# Designing a minibinder for a Clostridium recombinase domain

The target is a resolvase/invertase-type recombinase catalytic domain-containing protein from Clostridium.

Target sequence: MININGKISIYIRKENKLENLKTGYGRLQWLKYELEDNKETVNIFVDEYKKCSKMIELIKEIKEGSIDNLLIWSIDDIDKDYVAELANVITKYEIPIISFCESSSWINHVINESIKVA

Starting minibinder: FVESFERIHEKVFAPVTTKEELAELVAVSESFLRSAAKQPGYLSADERQYVAQLRELVRQFKEELAS

This is the structural model for those sequences.
Amino acid sequence: MININGKISIYIRKENKLENLKTGYGRLQWLKYELEDNKETVNIFVDEYKKCSKMIELIKEIKEGSIDNLLIWSIDDIDKDYVAELANVITKYEIPIISFCESSSWINHVINESIKVA
Amino acid sequence: FVESFERIHEKVFAPVTTKEELAELVAVSESFLRSAAKQPGYLSADERQYVAQLRELVRQFKEELAS
Repeated sequence: MININGKISIYIRKENKLENLKTGYGRLQWLKYELEDNKETVNIFVDEYKKCSKMIELIKEIKEGSIDNLLIWSIDDIDKDYVAELANVITKYEIPIISFCESSSWINHVINESIKVA
Repeated sequence: FVESFERIHEKVFAPVTTKEELAELVAVSESFLRSAAKQPGYLSADERQYVAQLRELVRQFKEELAS
């Protein structure tokens, strides 16, 4: 289910203070490889370990209509305090979410369960 | 997931990898495997076999890094 039209945003959060996401096989580079042939502008949101400032910006930009598709490495990158809010905004604004590490069934299950908590 | 496994698998079998690149590939593979361990009811039998194959390859790579 990767029929991507429009702008794609990447969200990723460092798993520890020492992680370098931009090395040759870093997690961010794998996500960029998924989009190599994509013609659309890509916005990249990178949070530092245990920080959420870019998640807050992402949610704001979703509400502003600046984002059409969301690509993540793993649901584990999304802070537990923001999962419900993110799930609600991507559902409300019809933003497809694609995960590198989670199957389509699993990521959509997690999103649907998170909406019910809200 | 299957597409992600295929991309990791392709890089794992690529020729010549530096020790630094191998360590990064191990780290990425372990991140993927941690997520797979959380999805047991959402993996087909074939997908579970793919996970098992990747786990063994990661074990071998970690031995190579230690040598």

All structures and binding effects here were predicted from computer models, not measured.

## 1. Positions 31 and 38

The first mutant combined S to E at position 31 with K to E at position 38, and its predicted effect on binding was unfavorable. In the starting design, our first baseline, S31 hydrogen-bonded to target E15 and W73, while K38 formed a salt bridge with target D76. The mutant could not be placed reliably, plausibly because the new glutamates faced acidic partners.

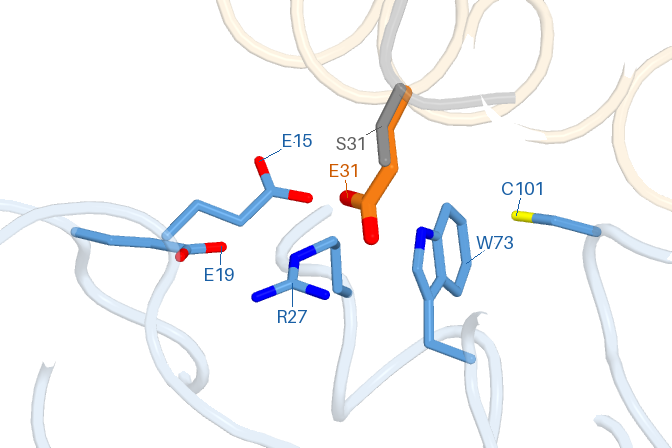
S31E laid onto the earlier design's pose near target E15, R27 and W73, with the old side chain gray, the new one orange and target residues blue. The close-ups each come from a single predicted structure, whose polar contacts are dashed; the text counts only contacts that most of the models share.

## 2. Position 25

The binder was changed from L to Y at position 25, with no net effect on predicted binding. Tyrosine rested against target W30 just as leucine had. Binder V12 also reached W30, and P15 and V16 reached target Y25, but the baseline stood.

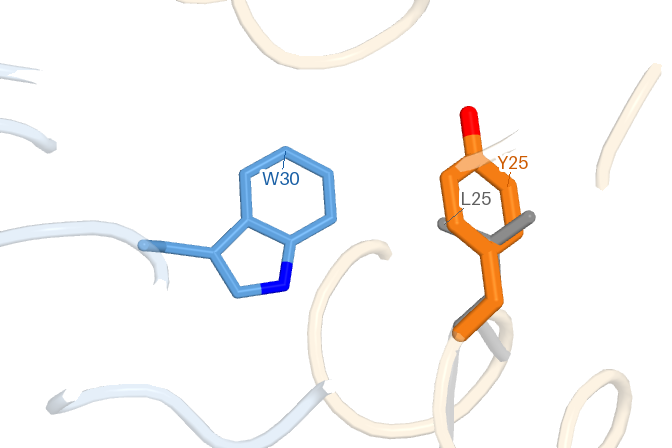
L25Y beside target W30.

## 3. Positions 8, 21 and 25

Taken together, I to F at position 8, E to I at 21 and L to I at 25 appeared binding-neutral in the model. Position 8 kept its contact with target W30 and F100, position 21 stayed against target Y25, and position 25 traded W30 for Y25. Binder R7 gained a salt bridge to target E36. None was kept.

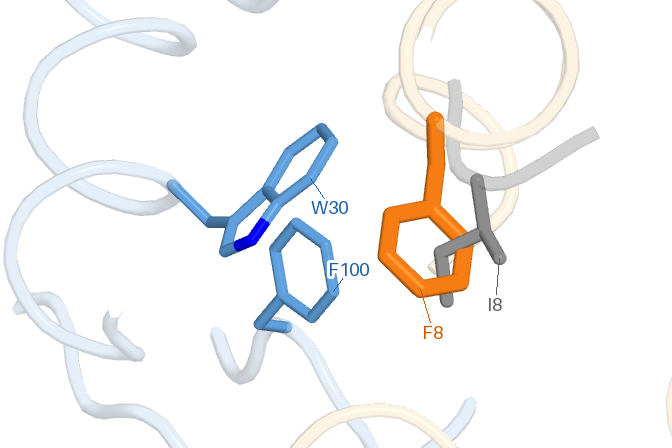
I8F with target W30 and F100.

## 4. Positions 1 and 31

For F to G at position 1 with S to H at 31, the predicted effect was essentially nil. Glycine gave up phenylalanine's packing against target C101 and S103, and binder R34 lost its salt bridge to target E15. Histidine preserved serine's hydrogen bonds to E15 and W73, which may explain why it was tolerated. The baseline stayed.

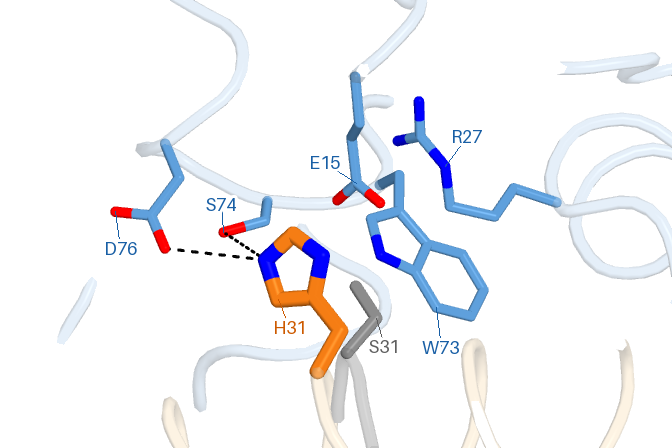
S31H near target E15, W73 and D76.

## 5. Positions 24, 25 and 35

This mutant carried E to R at position 24, L to Y at 25 and S to F at 35, and predicted binding suffered. No dependable complex emerged. E24 had hydrogen-bonded to target T23 and the Y25 backbone, and S35 to target E102 and the C101 backbone. Since tyrosine at 25 was harmless alone, suspicion fell on replacing these polar residues.

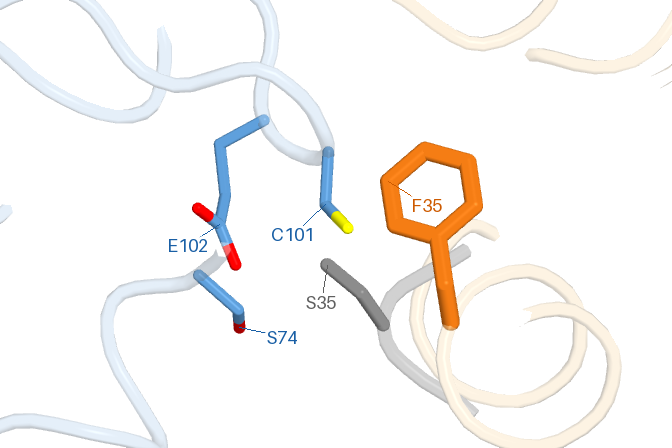
S35F near target S74, C101 and E102.

## 6. Positions 1 and 15

Together, F to N at position 1 and P to R at 15 appeared to favor binding strongly in the model. N1 exchanged phenylalanine's packing for a backbone-to-backbone hydrogen bond with target F100. Proline had made no lasting contact, whereas R15, in the first helix, lay against target Y25 and Y33 and hydrogen-bonded to them. Binder H9 and V12 also gained contact with target W30.

Arginine suits aromatic surfaces because its flat, charged tip can lie across a ring, though this mutant could not apportion the credit. It became the baseline.

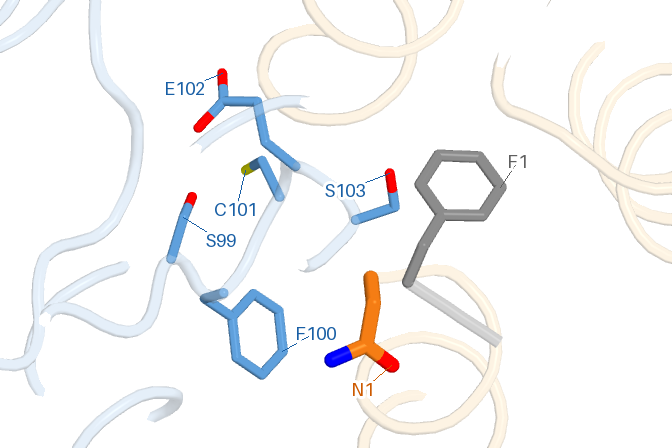
F1N beside the target stretch from S99 to S103.

## 7. Positions 12, 25 and 42

The forecast for V to M at position 12, L to A at 25 and Y to D at 42 was weaker binding. Methionine retained valine's contacts with target Y25, W30 and Y33, but alanine no longer reached W30. Aspartate replaced tyrosine's packing against target S105, W106 and H109 with hydrogen bonds to S103 and the W106 backbone. The lost packing was the likely cost.

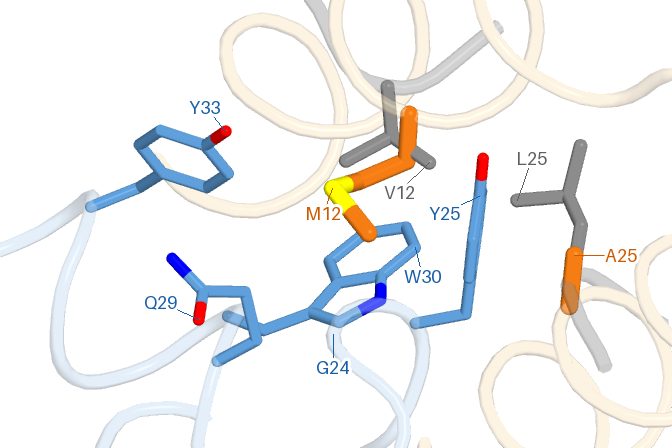
V12M and L25A with target Y25, W30 and Y33.

## 8. Position 25

The binder was changed from L to H at position 25, and predicted binding improved. Histidine lay against target W30, as leucine had, while binder N1 gained a backbone hydrogen bond with target C101 and R7 met target M1. A compact, polar ring may suit W30, but the contacts did not explain its advantage over tyrosine. H25 joined the baseline.

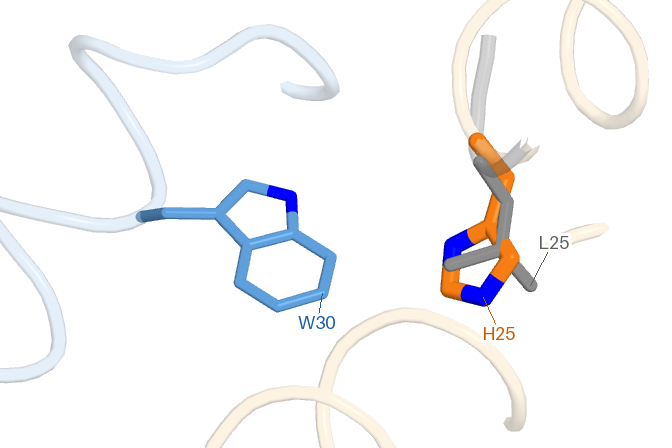
L25H beside target W30.

## 9. Positions 11 and 31

As a pair, K to R at position 11 and S to G at 31 appeared to disfavor binding in the model. Arginine kept lysine's salt bridge to target E36 and added contact with Y33. Glycine lost serine's hydrogen bonds to target E15 and W73, making it the likelier culprit. Binder R34 also lost its salt bridge, although that had been tolerated in mutant 4.

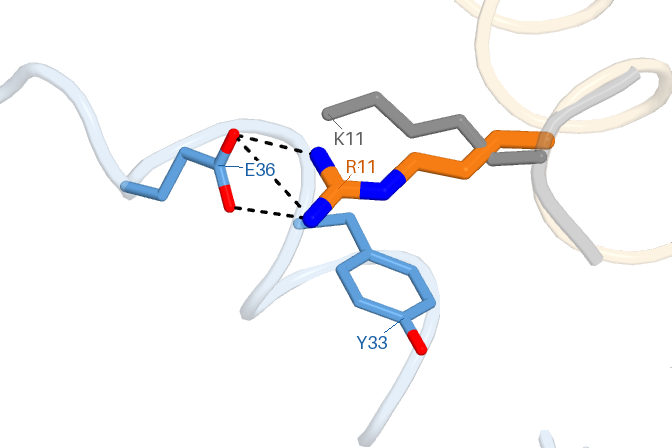
K11R with target Y33 and E36.

## 10. Positions 5, 21 and 24

The predicted effect of F to T at position 5, E to K at 21 and E to T at 24 was severely unfavorable. The model found no convincing binding arrangement. F5 had covered target W30 and F100, while the glutamates had hydrogen-bonded to the target loop carrying T23, Y25 and G26. Losing either the aromatic packing or those bonds could have been responsible.

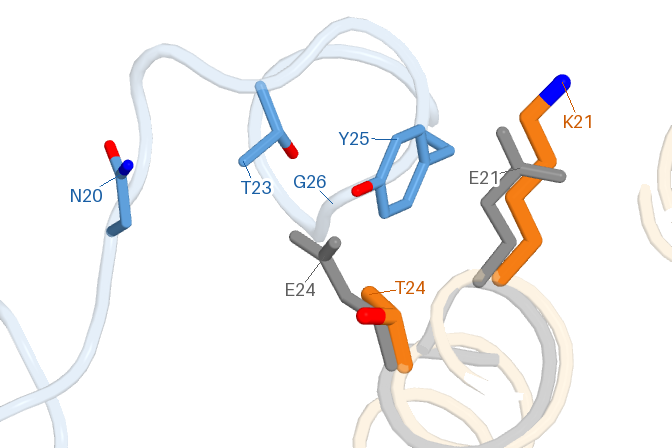
E24T and E21K near target T23, Y25 and G26.

## 11. Position 15

Changing R to Q at position 15 impaired predicted binding. The backbone hydrogen bond to target Y25 survived, but glutamine did not reproduce arginine's packing against that residue. This single substitution suggested that arginine's longer, charged side chain mattered, beyond simply replacing proline.

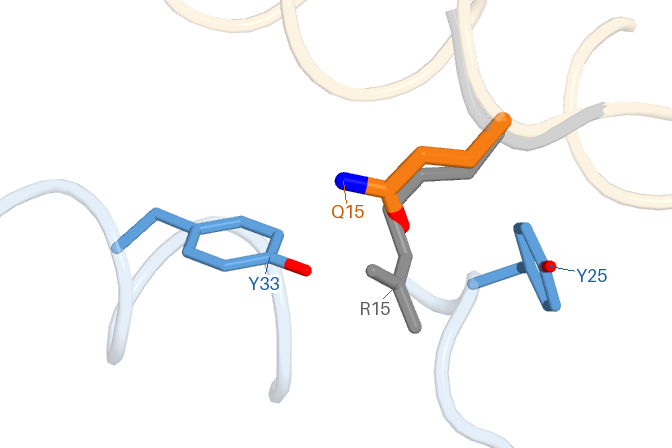
R15Q with target Y25 and Y33.

## 12. Positions 11, 12 and 25

In combination, K to Y at position 11, V to W at 12 and H to T at 25 appeared to disfavor binding heavily in the model. Tyrosine met target Y33 but sacrificed the salt bridge to E36. Tryptophan touched target Y25 and W30 in place of W30 and Y33, and threonine only grazed W30. Binder S4 also left target F100, so the added bulk may have shifted the first helix.

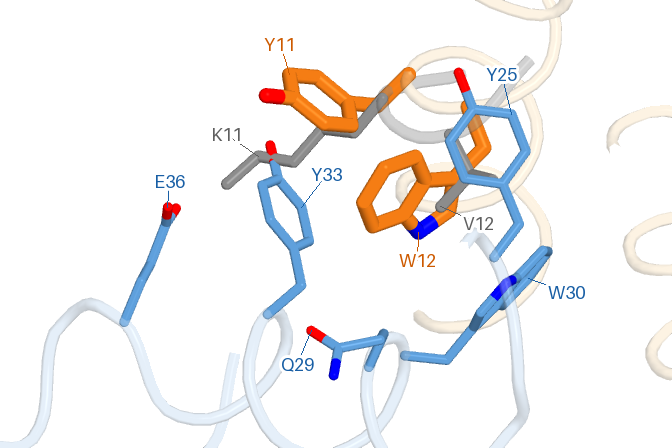
V12W and K11Y near target Y25, W30, Y33 and E36.

## 13. Positions 1 and 32

For N to L at position 1 with F to S at 32, the prediction was much weaker binding. Leucine lost the backbone hydrogen bonds with target F100 and C101, and serine scarcely reached C101, where phenylalanine had rested. Binder S4 and F5 also lost contact with F100. New contacts elsewhere apparently could not offset the release of this loop.

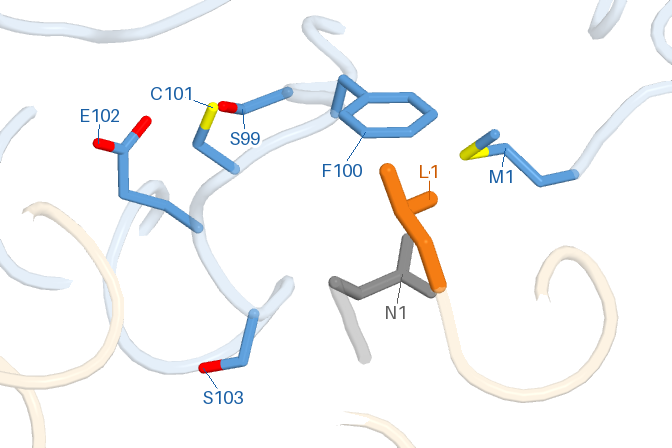
N1L near target S99, F100 and C101.

## 14. Positions 21 and 42

The binder received E to M at position 21 and Y to V at 42, and predicted binding declined. Methionine still touched target Y25 but lost glutamate's hydrogen bond, and binder R15 and V16 let go of that tyrosine. Valine seemed too short to cover target S105, W106 and H109. Either site could have accounted for the decline.

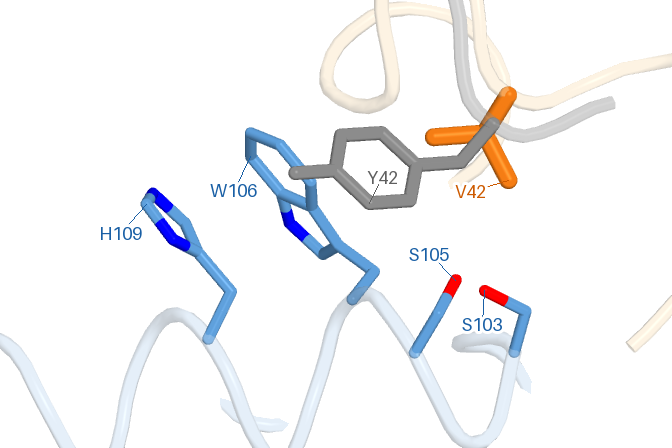
Y42V with target S105, W106 and H109.

## 15. Positions 8 and 9

Jointly, I to H at position 8 and H to Y at 9 appeared to disfavor binding in the model. H8 kept isoleucine's contacts with target W30, Y33 and F100 and added a hydrogen bond to E34, while Y9 largely lost histidine's contact with W30. That loss, or the cost of burying a polar ring at position 8, may have outweighed the new bond.

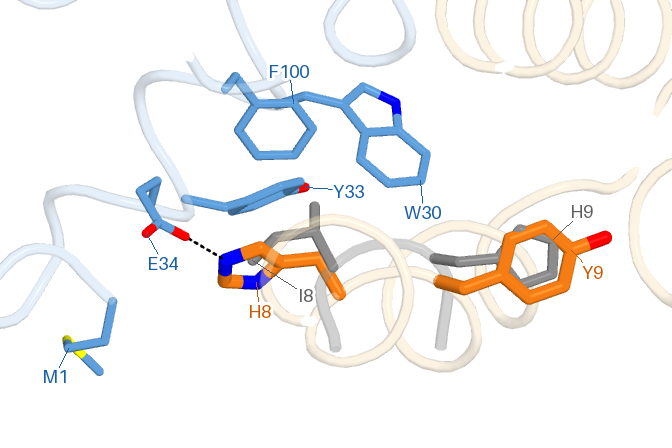
I8H and H9Y near target W30, Y33, E34 and F100.

## 16. Positions 8 and 24

The predicted effect of I to F at position 8 with E to M at 24 was strongly unfavorable. The binder had no trustworthy placement. Phenylalanine at 8 had been tolerated in mutant 3, albeit on an earlier baseline. That pointed toward methionine, whose side chain could not replace glutamate's hydrogen bonds to target T23 and the G26 backbone.

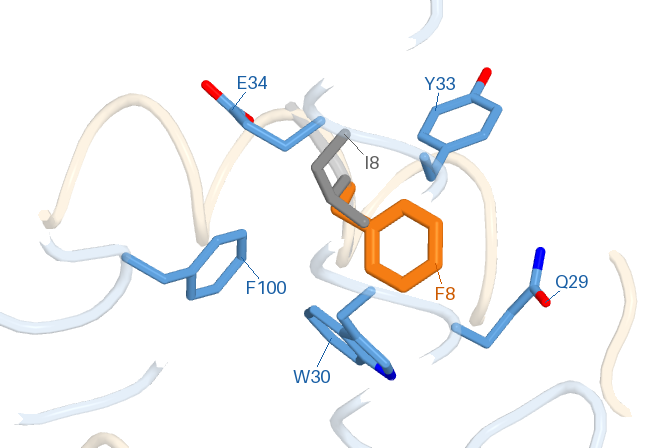
I8F near target W30, Y33 and F100.

## 17. Positions 9, 10 and 13

The binder was changed from H to F at position 9, E to A at 10 and F to L at 13, and predicted binding was enhanced. F9 met target W30 as histidine had, and positions 10 and 13 had no persistent target contact before or after. A more hydrophobic partner for W30 or alanine's preference for helices might have helped, but the contacts left the gain unexplained. All three entered the baseline.

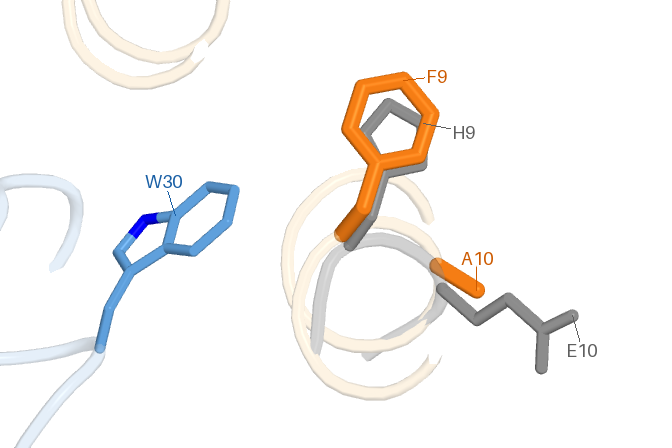
H9F and E10A with target W30.

## 18. Positions 29, 39 and 42

Taken together, S to G at position 29, Q to R at 39 and Y to R at 42 appeared to weaken binding sharply in the model. No credible complex formed. S29 had only brushed target W30, but Q39 had hydrogen-bonded to target S103 and the C101 backbone, and both Q39 and Y42 had rested against W106. The arginines may have disrupted this patch, and glycine may have loosened the second helix.

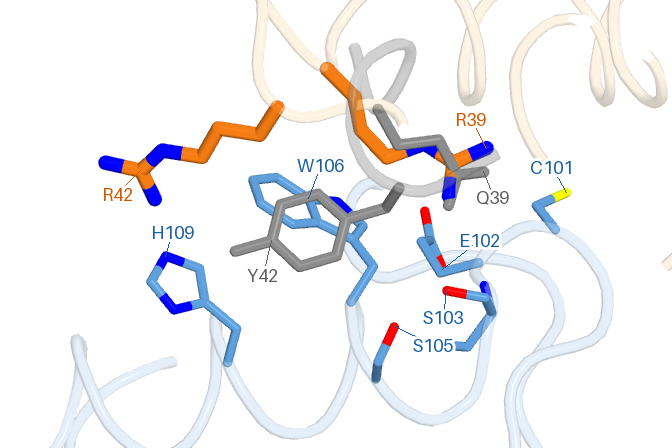
Q39R and Y42R near target C101, S103, W106 and H109.

## What this target wants

The best design was mutant 17, predicted to bind far better than the start. It carried F to N at position 1, H to F at 9, E to A at 10, F to L at 13, P to R at 15 and L to H at 25.

Final sequence: NVESFERIFAKVLARVTTKEELAEHVAVSESFLRSAAKQPGYLSADERQYVAQLRELVRQFKEELAS

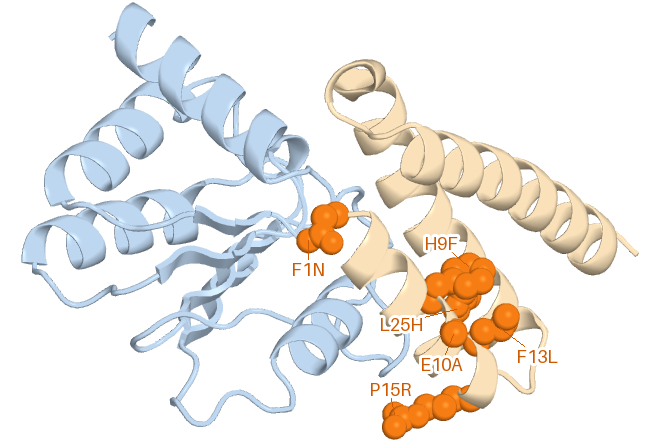
The final complex, with the target pale blue, the binder pale orange and side chains that differ from the start as orange spheres.

The predictions favored surrounding target W30 and its neighbors Y33 and F100 with hydrophobic side chains: binder F5, I8, F9, V12 and V28. The clearest preferences, each tested alone, were histidine at 25 against target W30 and arginine at 15 against target Y25. The best model also placed binder N1 and F32 along the target's F100–C101 loop, and Y42 against target W106 and H109.

Polar partners were favored around that core, though the evidence came from combined substitutions. Binder E21 and E24 held the target's T23–G26 loop, and every mutant replacing E24 lacked a reliable placement. Position 31 seemed to need an uncharged hydrogen-bonding side chain for target E15 and W73, while S35 and Q39 bonded to the target's C101–S103 stretch. Binder R7, K11, R34 and K38 supplied positive charge opposite target E34, E36, E15 and D76, respectively.

The predictions argued against acidic residues at 31 and 38 together, small side chains at 25 and 32, and giving up the ring at 42. Extra hydrophobic bulk or a new hydrogen bond brought no dependable gain, especially when an existing salt bridge or aromatic contact was lost.